Antibody Fv variants against a DUF6457 domain protein

The target is a DUF6457 domain-containing protein from Micromonosporaceae: MTTTLDDWTTAVCAELGLDAAQVPVPALLDLTRSVAHQVLRPGAPIAAYLLGIAVGRGAEPAEAANRLRDLVANWPVQLGSEGPGDTRA

The starting Fv, numbered sequentially along each chain, is: VH: EVQLVQSGAEVKKPGSSVKVSCKASGGTLSSSYISWVRQAPGQGLEWMGGIIPFFDDANYAQKFQGRVTITADESTSTAYMELSSLRSEDTAVYYCARLNQKHVAGEFSSWGQGTLVTVSS VL: NFMLTQPHSVSESPGKTVTISCTRSSGSKITWSLYWYQQRPGSAPTTVIYRGDKRPSGVPDRFSGSIDSSSNSASLTISGLKTEDEADYYCQSFDTSLSERVFGGGTKLTVL

Folding the sequences together gives this model.
Amino acid sequence: MTTTLDDWTTAVCAELGLDAAQVPVPALLDLTRSVAHQVLRPGAPIAAYLLGIAVGRGAEPAEAANRLRDLVANWPVQLGSEGPGDTRA
Amino acid sequence: EVQLVQSGAEVKKPGSSVKVSCKASGGTLSSSYISWVRQAPGQGLEWMGGIIPFFDDANYAQKFQGRVTITADESTSTAYMELSSLRSEDTAVYYCARLNQKHVAGEFSSWGQGTLVTVSS
Amino acid sequence: NFMLTQPHSVSESPGKTVTISCTRSSGSKITWSLYWYQQRPGSAPTTVIYRGDKRPSGVPDRFSGSIDSSSNSASLTISGLKTEDEADYYCQSFDTSLSERVFGGGTKLTVL
């Protein structure tokens, strides 16, 4: 049995009573990748969780995501993530 | 379809507290945002705060910060709003409302019938 | 928070069209997080427009919503007015920085 990301997302949504068709998977992957590379890797799942809280409270998803992208873009450069031979994703 | 049924009208003295309940039937409160909105006689709607029960995540309007507490009991599918240090201007109908669970960031699909709280000496 | 300003009252004859405005203050831009509620006397509000221009199931298509960024305002338009449309109407938006909902002051619609 081969599990796809769509299969997992659908199962999670069913468990939590959410509509899987509304999950913006590409945008979430892009945001969390940016956090992992510019801020730190454990920050990526935390950012996704907090974004979910903000949206659940009523924030417009694109607006909330853009505020996080701006925060990432302005975050002080982290040593070691940009060292020789390091490639940003 | 989820229906919201609120507790009955209350008469309170200034300085006391009131706790209004909002029970869901035909569904769960779980990951829904449950909002509390009040309306003083002859006045408009005023948002007080809300909660996402699954996360135990409550947030409040700045005006009510420190006086309002919103909680939920998932086992009974009931949300609560408690307002303390009551004043006469807190006399209002208090509504709970639930976000539509079919969509991320949807509309309020259900409103409770309202609970009249009268604050008088 | 920003404020949402609505006219206190509007009136129009049956069969005609009315537009209720909702203008956002404080130098911030109006967003598509914009909702309209109808409230008849003695009843809880009901949603007639969500996310700027969308109608919930069961709301007649004579109700429409729009956003005008140049005037920093939203509008609720009701065409083919019926006497049953006589109600109070509220706009509401969301302040993302504070995670707060903001209601307009409400508009009493009279159908003469």

All structures and binding outcomes here are computer predictions, not laboratory measurements.

1. Q: The starting Fv has no reliable modelled pose, so heavy-chain Asp57, in CDR-H2, has no assignable partners. Does Asp57→Tyr undermine predicted binding?

A: Yes, the prediction worsens. This mutant cannot be placed reliably either, so contacts offer no explanation. The starting Fv remains the parent sequence.

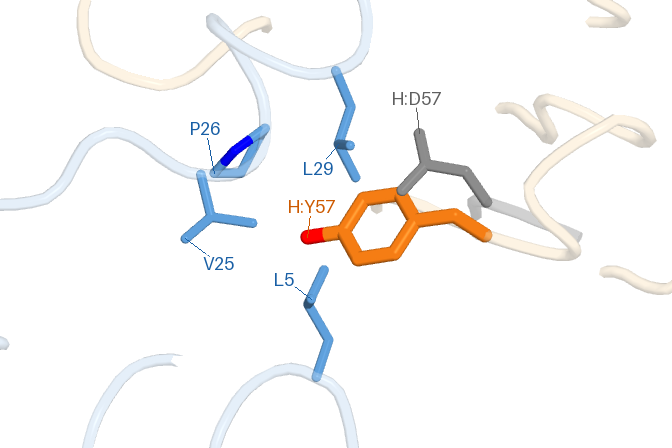
Heavy-chain Asp57→Tyr, with the parent laid onto the mutant's pose, the old side chain gray, the new one orange, and target Leu5, Val25, Pro26 and Leu29 blue. In every panel, a dashed line is a polar contact in that particular model; the text counts only contacts that most of the models share.

2. Q: Light-chain Arg101, in CDR-L3, likewise has no assignable partners. What is the verdict on Arg101→Trp: tighter, looser or the same predicted binding?

A: Far tighter, and the swap enters the parent sequence. The Fv now settles into a pose where Trp101 hydrogen-bonds to the backbone of target Arg57 and rests against target Gly58. A flat ring probably suits the exposed backbone at a glycine, and removing a positive charge near the target's arginine may also help.

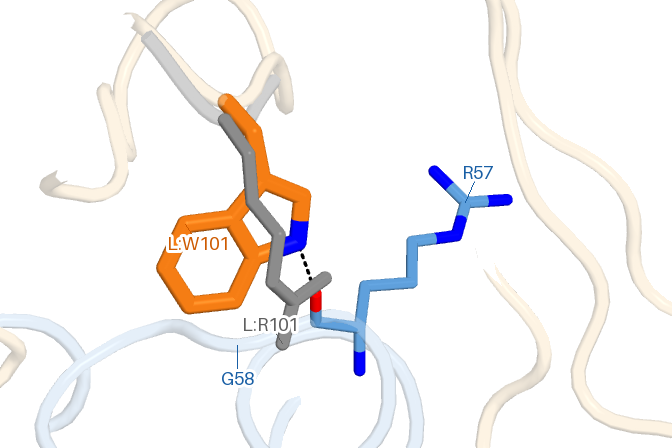
Light-chain Arg101→Trp, with target Arg57 and Gly58.

3. Q: Light-chain Ser33, in CDR-L1, hydrogen-bonds to the backbone of target Gly58 and lies against target Glu60. How does Ser33→Gly compare with the parent sequence?

A: It probably underperforms, so serine stays. Glycine only grazes Glu60. Light-chain Tyr35 and Arg51 gain polar contacts with that glutamate, but heavy-chain Gln101 lets go of target Gly56. The missing hydroxyl and a more flexible loop plausibly outweigh the gains.

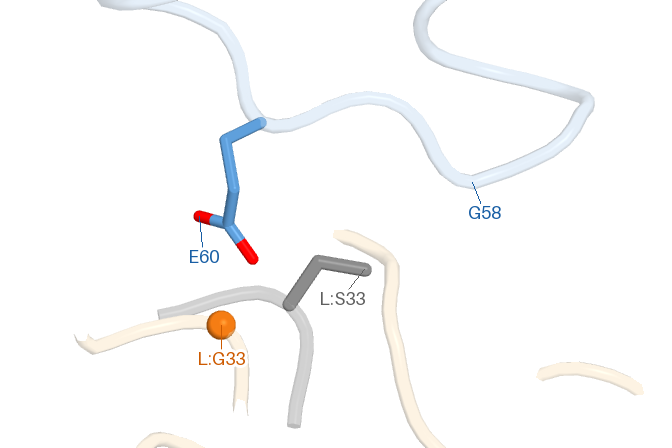
Light-chain Ser33→Gly, with target Gly58 and Glu60.

4. Q: Take light-chain Ser33 again, with its contacts to target Gly58 and Glu60. Is Ser33→Lys a gain or a loss for predicted binding?

A: Seemingly a large loss, and the swap is dropped. The mutant has no dependable pose. Although lysine could in principle pair with Glu60, this position appears to need a small hydrogen-bonding side chain that fits close to the target's backbone.

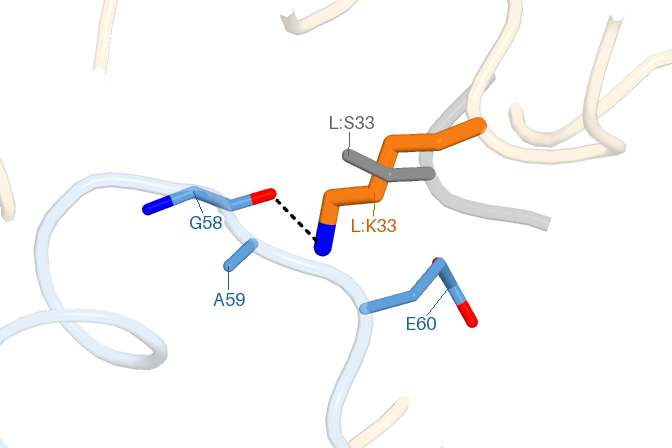
Light-chain Ser33→Lys, with target Gly58, Ala59 and Glu60.

5. Q: Heavy-chain Gln101, in CDR-H3, hydrogen-bonds to the backbone of target Val55 and Gly56 and leans on the latter. Is Gln101→Leu expected to increase affinity?

A: No; little change is expected, and glutamine stays. Leucine still touches Gly56 but cannot form side-chain hydrogen bonds. Those bonds may be worth little more than the ones glutamine would make with water, or nonpolar contact may compensate.

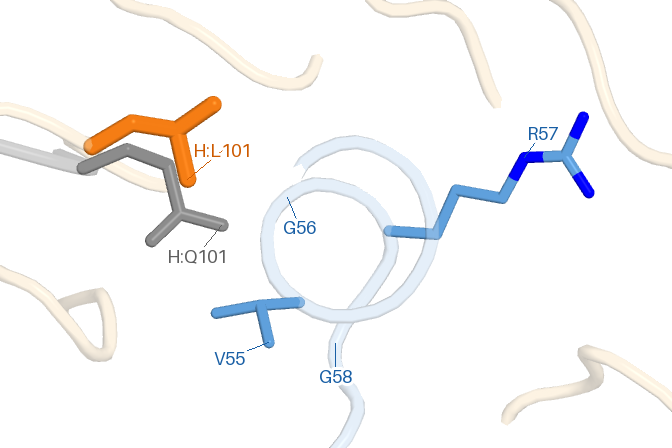
Heavy-chain Gln101→Leu, with target Val55, Gly56, Arg57 and Gly58.

6. Q: Heavy-chain Asn59, in CDR-H2, sits against target Arg57. What does Asn59→Thr do to recognition of the target?

A: Predicted recognition suffers, so asparagine stays. Threonine touches the same arginine, leaving the decline unexplained by contacts, though its branched shape may fit less comfortably.

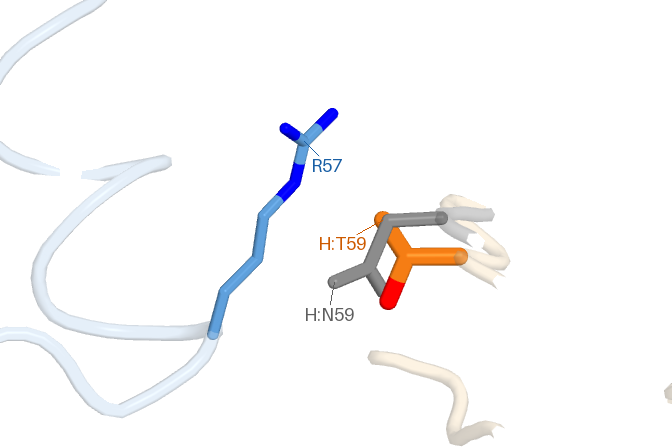
Heavy-chain Asn59→Thr, with target Arg57.

7. Q: Heavy-chain Ala105, in CDR-H3, just brushes target Pro61, while light-chain Thr31, in CDR-L1, contacts target Glu60 and Glu63. Does combining Ala105→Phe with Thr31→Gln undermine what the parent sequence does well?

A: Yes, modelled binding weakens, and neither swap is kept. Phe105 lies against Glu60 and Pro61, while Gln31 retains only Glu63. Heavy-chain Gln101, Lys102 and His103 lose contacts with target Val55, Leu18 and Asp19, respectively. The bulky ring may displace CDR-H3, but either swap could be responsible.

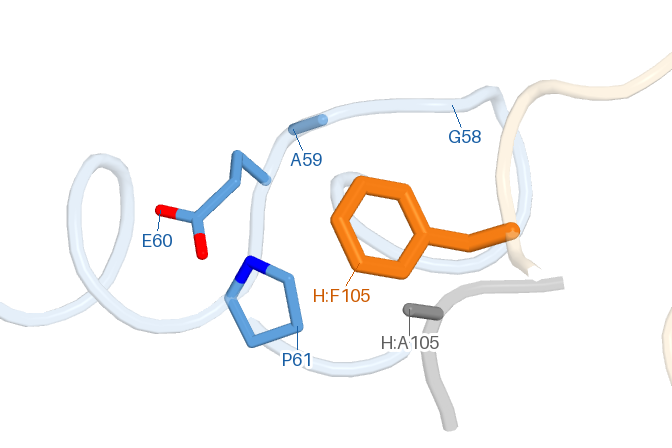
Heavy-chain Ala105→Phe, with target Gly58, Ala59, Glu60 and Pro61.

8. Q: Heavy-chain Phe55, in CDR-H2, presses against Tyr49 and Ile53 on a target helix. What is the verdict on Phe55→Ile: tighter, looser or the same?

A: Tighter, by prediction, and the swap joins the parent sequence. Isoleucine touches only Ile53, and heavy-chain Val104 loses contact with target Pro61. These losses do not explain the gain; perhaps a smaller aliphatic side chain sits more easily against the helix.

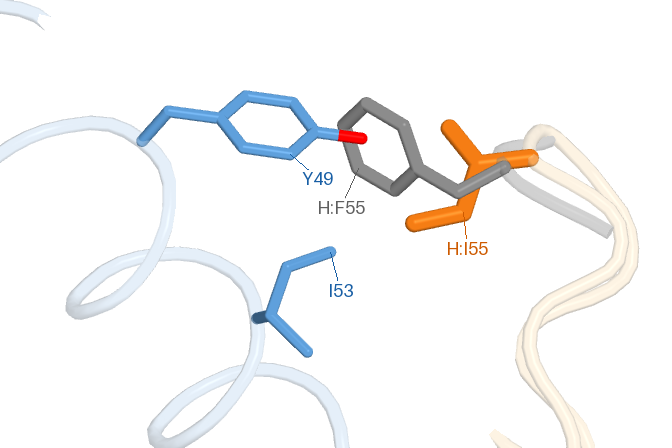
Heavy-chain Phe55→Ile, with target Tyr49 and Ile53.

9. Q: Heavy-chain Val104, in CDR-H3, rests on target Gln22. How does Val104→Gly compare with the parent sequence?

A: It probably underperforms by a wide margin, so valine stays. Glycine makes no consistent contact, and the pose shifts. Heavy-chain Ser31 loses its hydrogen bond to target Gly17, and heavy-chain Gln101 loses contacts with target Val55 and Gly56. In this particular sequence, valine may steady the loop and position its neighbours.

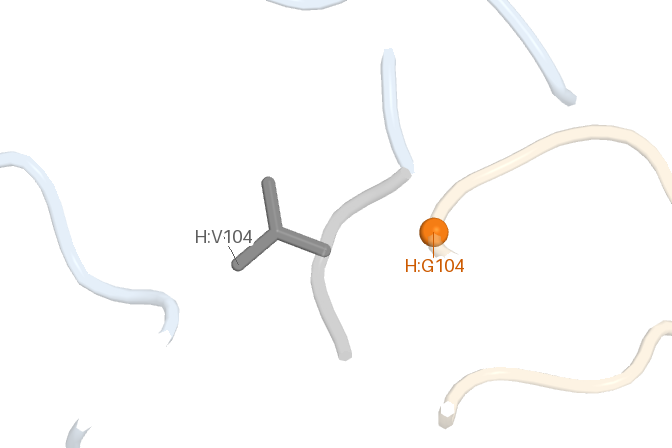
Heavy-chain Val104→Gly, with the parent laid onto the mutant's pose.

10. Q: Light-chain Thr31 touches target Glu60 and Glu63, and light-chain Ser99, in CDR-L3, hydrogen-bonds to target Arg57. Is Thr31→Ser together with Ser99→Trp a gain or a loss for predicted binding?

A: Seemingly a gain, and both swaps enter the parent sequence. Ser31 hydrogen-bonds to Glu63, while Trp99 spreads across target Ala54, Ala59, Ala64 and Arg67. Light-chain Trp32 gains a backbone hydrogen bond to Glu63, and light-chain Arg51 a salt bridge with Glu60. Light-chain Thr96 trades earlier contacts for a backbone hydrogen bond to Arg67. The small alanines plausibly leave a nonpolar surface open to a large ring, but neither swap is tested alone, so the credit cannot be divided.

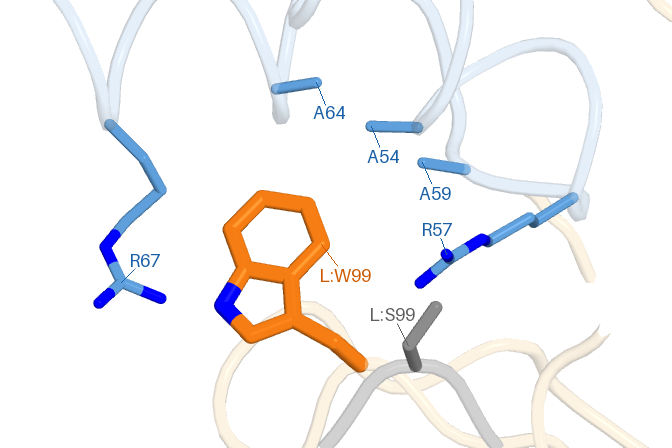
Light-chain Ser99→Trp, with target Ala54, Arg57, Ala59, Ala64 and Arg67.

11. Q: Heavy-chain Ile55 lies against target Ile53. Is Ile55→Trp expected to increase affinity?

A: No; a decrease is expected, and isoleucine stays. Tryptophan reaches target Tyr49 as well as Ile53, but heavy-chain Ser31 loses its bond to target Gly17. Both aromatics tried here touch Tyr49 and trail isoleucine, suggesting that their bulk compromises the surrounding fit.

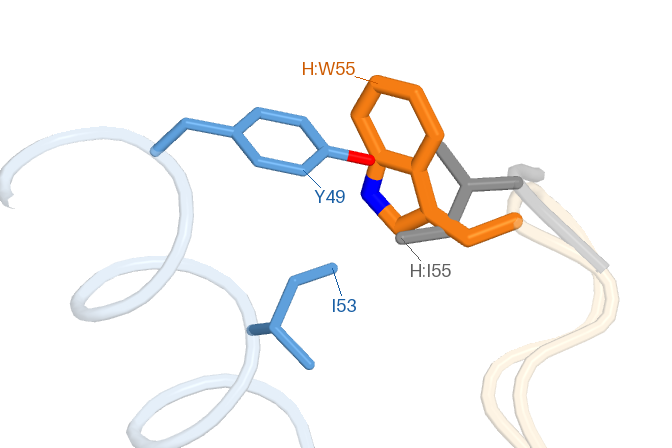
Heavy-chain Ile55→Trp, with target Tyr49 and Ile53.

12. Q: Heavy-chain Tyr33, in CDR-H1, lies against target Arg57. What does Tyr33→Asn do to recognition of the target?

A: Predicted recognition suffers greatly, so tyrosine stays. Asparagine hydrogen-bonds to the backbone of target Gly56 but gives up the arginine contact. Heavy-chain Ser31 and Gln101 also lose their bonds to the target's backbone. A small amide probably cannot replace the broad face that a ring offers arginine.

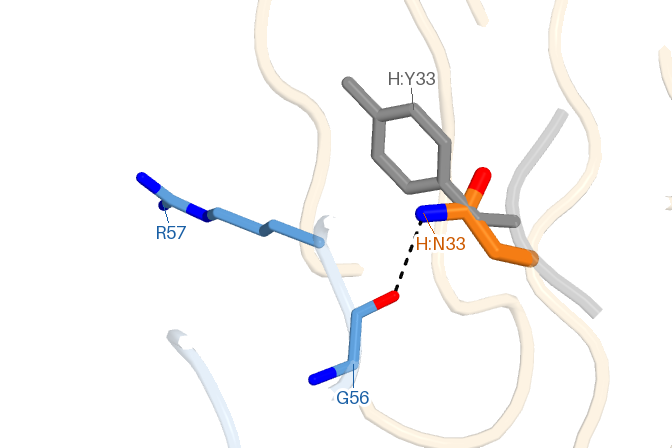
Heavy-chain Tyr33→Asn, with target Gly56 and Arg57.

13. Q: Heavy-chain Asp57 now forms a salt bridge with target Arg57. Does Asp57→Ser undermine what the parent sequence does well?

A: No, it is predicted to keep pace, though aspartate is retained. Serine hydrogen-bonds to the same arginine, which suggests that a small polar partner suffices even without a charge.

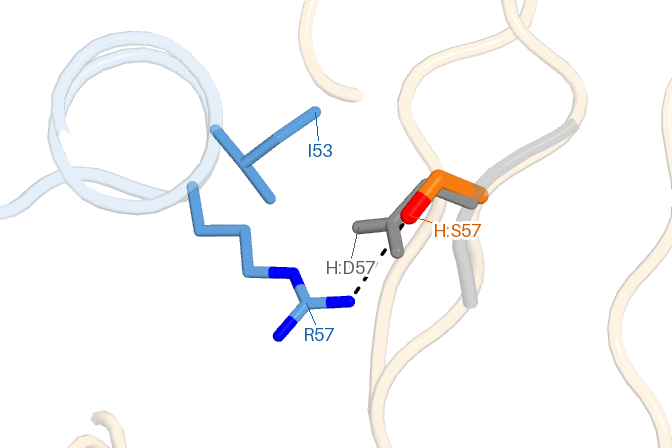
Heavy-chain Asp57→Ser, with target Ile53 and Arg57.

14. Q: Return to heavy-chain Tyr33 and its contact with target Arg57. What is the verdict on Tyr33→Trp: tighter, looser or the same?

A: Far looser, by prediction, and the swap is dropped. The mutant cannot be placed on the target with confidence. Since asparagine also fares badly, the site seems to need a ring of about tyrosine's size and shape.

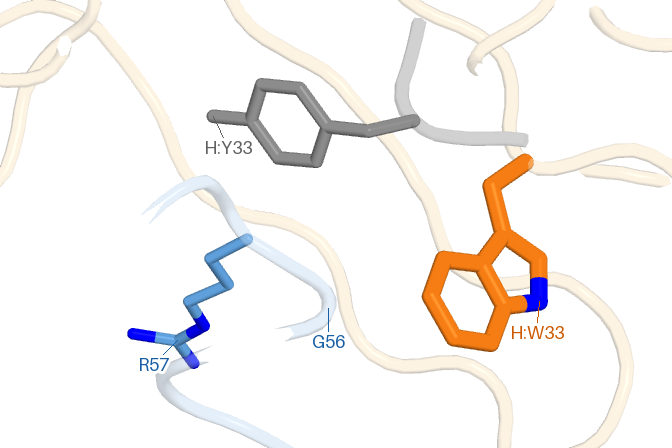
Heavy-chain Tyr33→Trp, with target Gly56 and Arg57.

15. Q: Heavy-chain Gln101 hydrogen-bonds to the backbone of target Val55 and Gly56, and heavy-chain Val104 touches target Gln22. How does Gln101→Leu combined with Val104→Gly compare with the parent sequence?

A: It probably matches it, and neither swap is adopted. Leu101 rests on Gly56, and Gly104 only skims Val55. These contacts do not explain why the heavy cost of glycine in mutant 9 disappears. Leucine may depend less on precise loop geometry than glutamine does, or the light-chain swaps from mutant 10 may secure the pose.

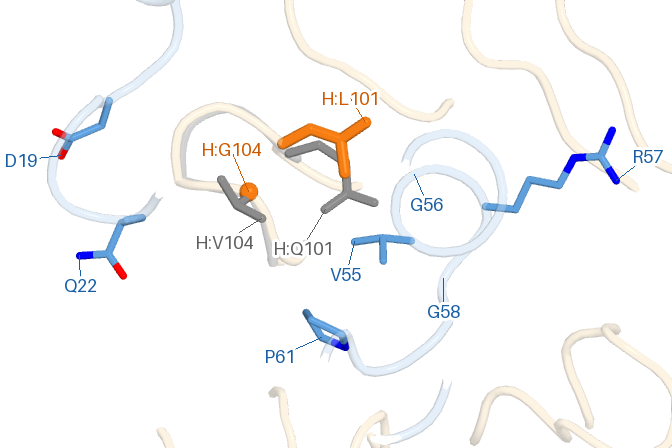
Heavy-chain Gln101→Leu and Val104→Gly, with target residues including Asp19, Gln22, Val55, Gly56 and Pro61.

The best design overall is mutant 10, which carries heavy-chain Phe55→Ile and light-chain Thr31→Ser, Ser99→Trp and Arg101→Trp. It is predicted to bind far better than the starting Fv, with moderate confidence in its modelled interface.

Its sequence is: VH: EVQLVQSGAEVKKPGSSVKVSCKASGGTLSSSYISWVRQAPGQGLEWMGGIIPFIDDANYAQKFQGRVTITADESTSTAYMELSSLRSEDTAVYYCARLNQKHVAGEFSSWGQGTLVTVSS VL: NFMLTQPHSVSESPGKTVTISCTRSSGSKISWSLYWYQQRPGSAPTTVIYRGDKRPSGVPDRFSGSIDSSSNSASLTISGLKTEDEADYYCQSFDTSLWEWVFGGGTKLTVL

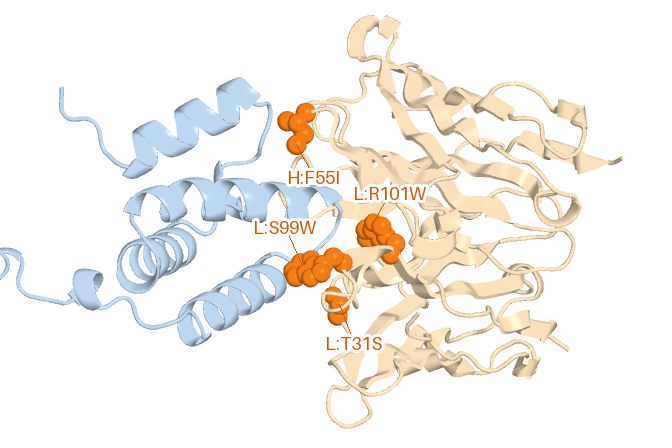
The whole final complex, with the target pale blue, the Fv pale orange, and side chains that differ from the start as orange spheres.

The predictions favor a binder that surrounds target Arg57 and follows the neighbouring backbone. On the light chain, that means tryptophan at 101 against target Gly58, the largest single gain, and a small hydroxyl-bearing serine at 33. Light-chain Ser31 and Trp99 are favored as a pair, meeting target Glu63 and the alanine-rich patch.

On the heavy chain, the predictions favor tyrosine at 33, asparagine at 59 and a small polar residue at 57, all around the target's arginine, with a compact aliphatic side chain at 55 against target Ile53. Heavy-chain 101 accepts glutamine or leucine, and valine is the safer choice at 104, where tolerance of glycine depends on the rest of the sequence.

They disfavor glycine or lysine at light-chain 33, asparagine or tryptophan at heavy-chain 33, threonine at heavy-chain 59 and aromatics at heavy-chain 55. A larger side chain that touches more of this target does not necessarily improve predicted binding.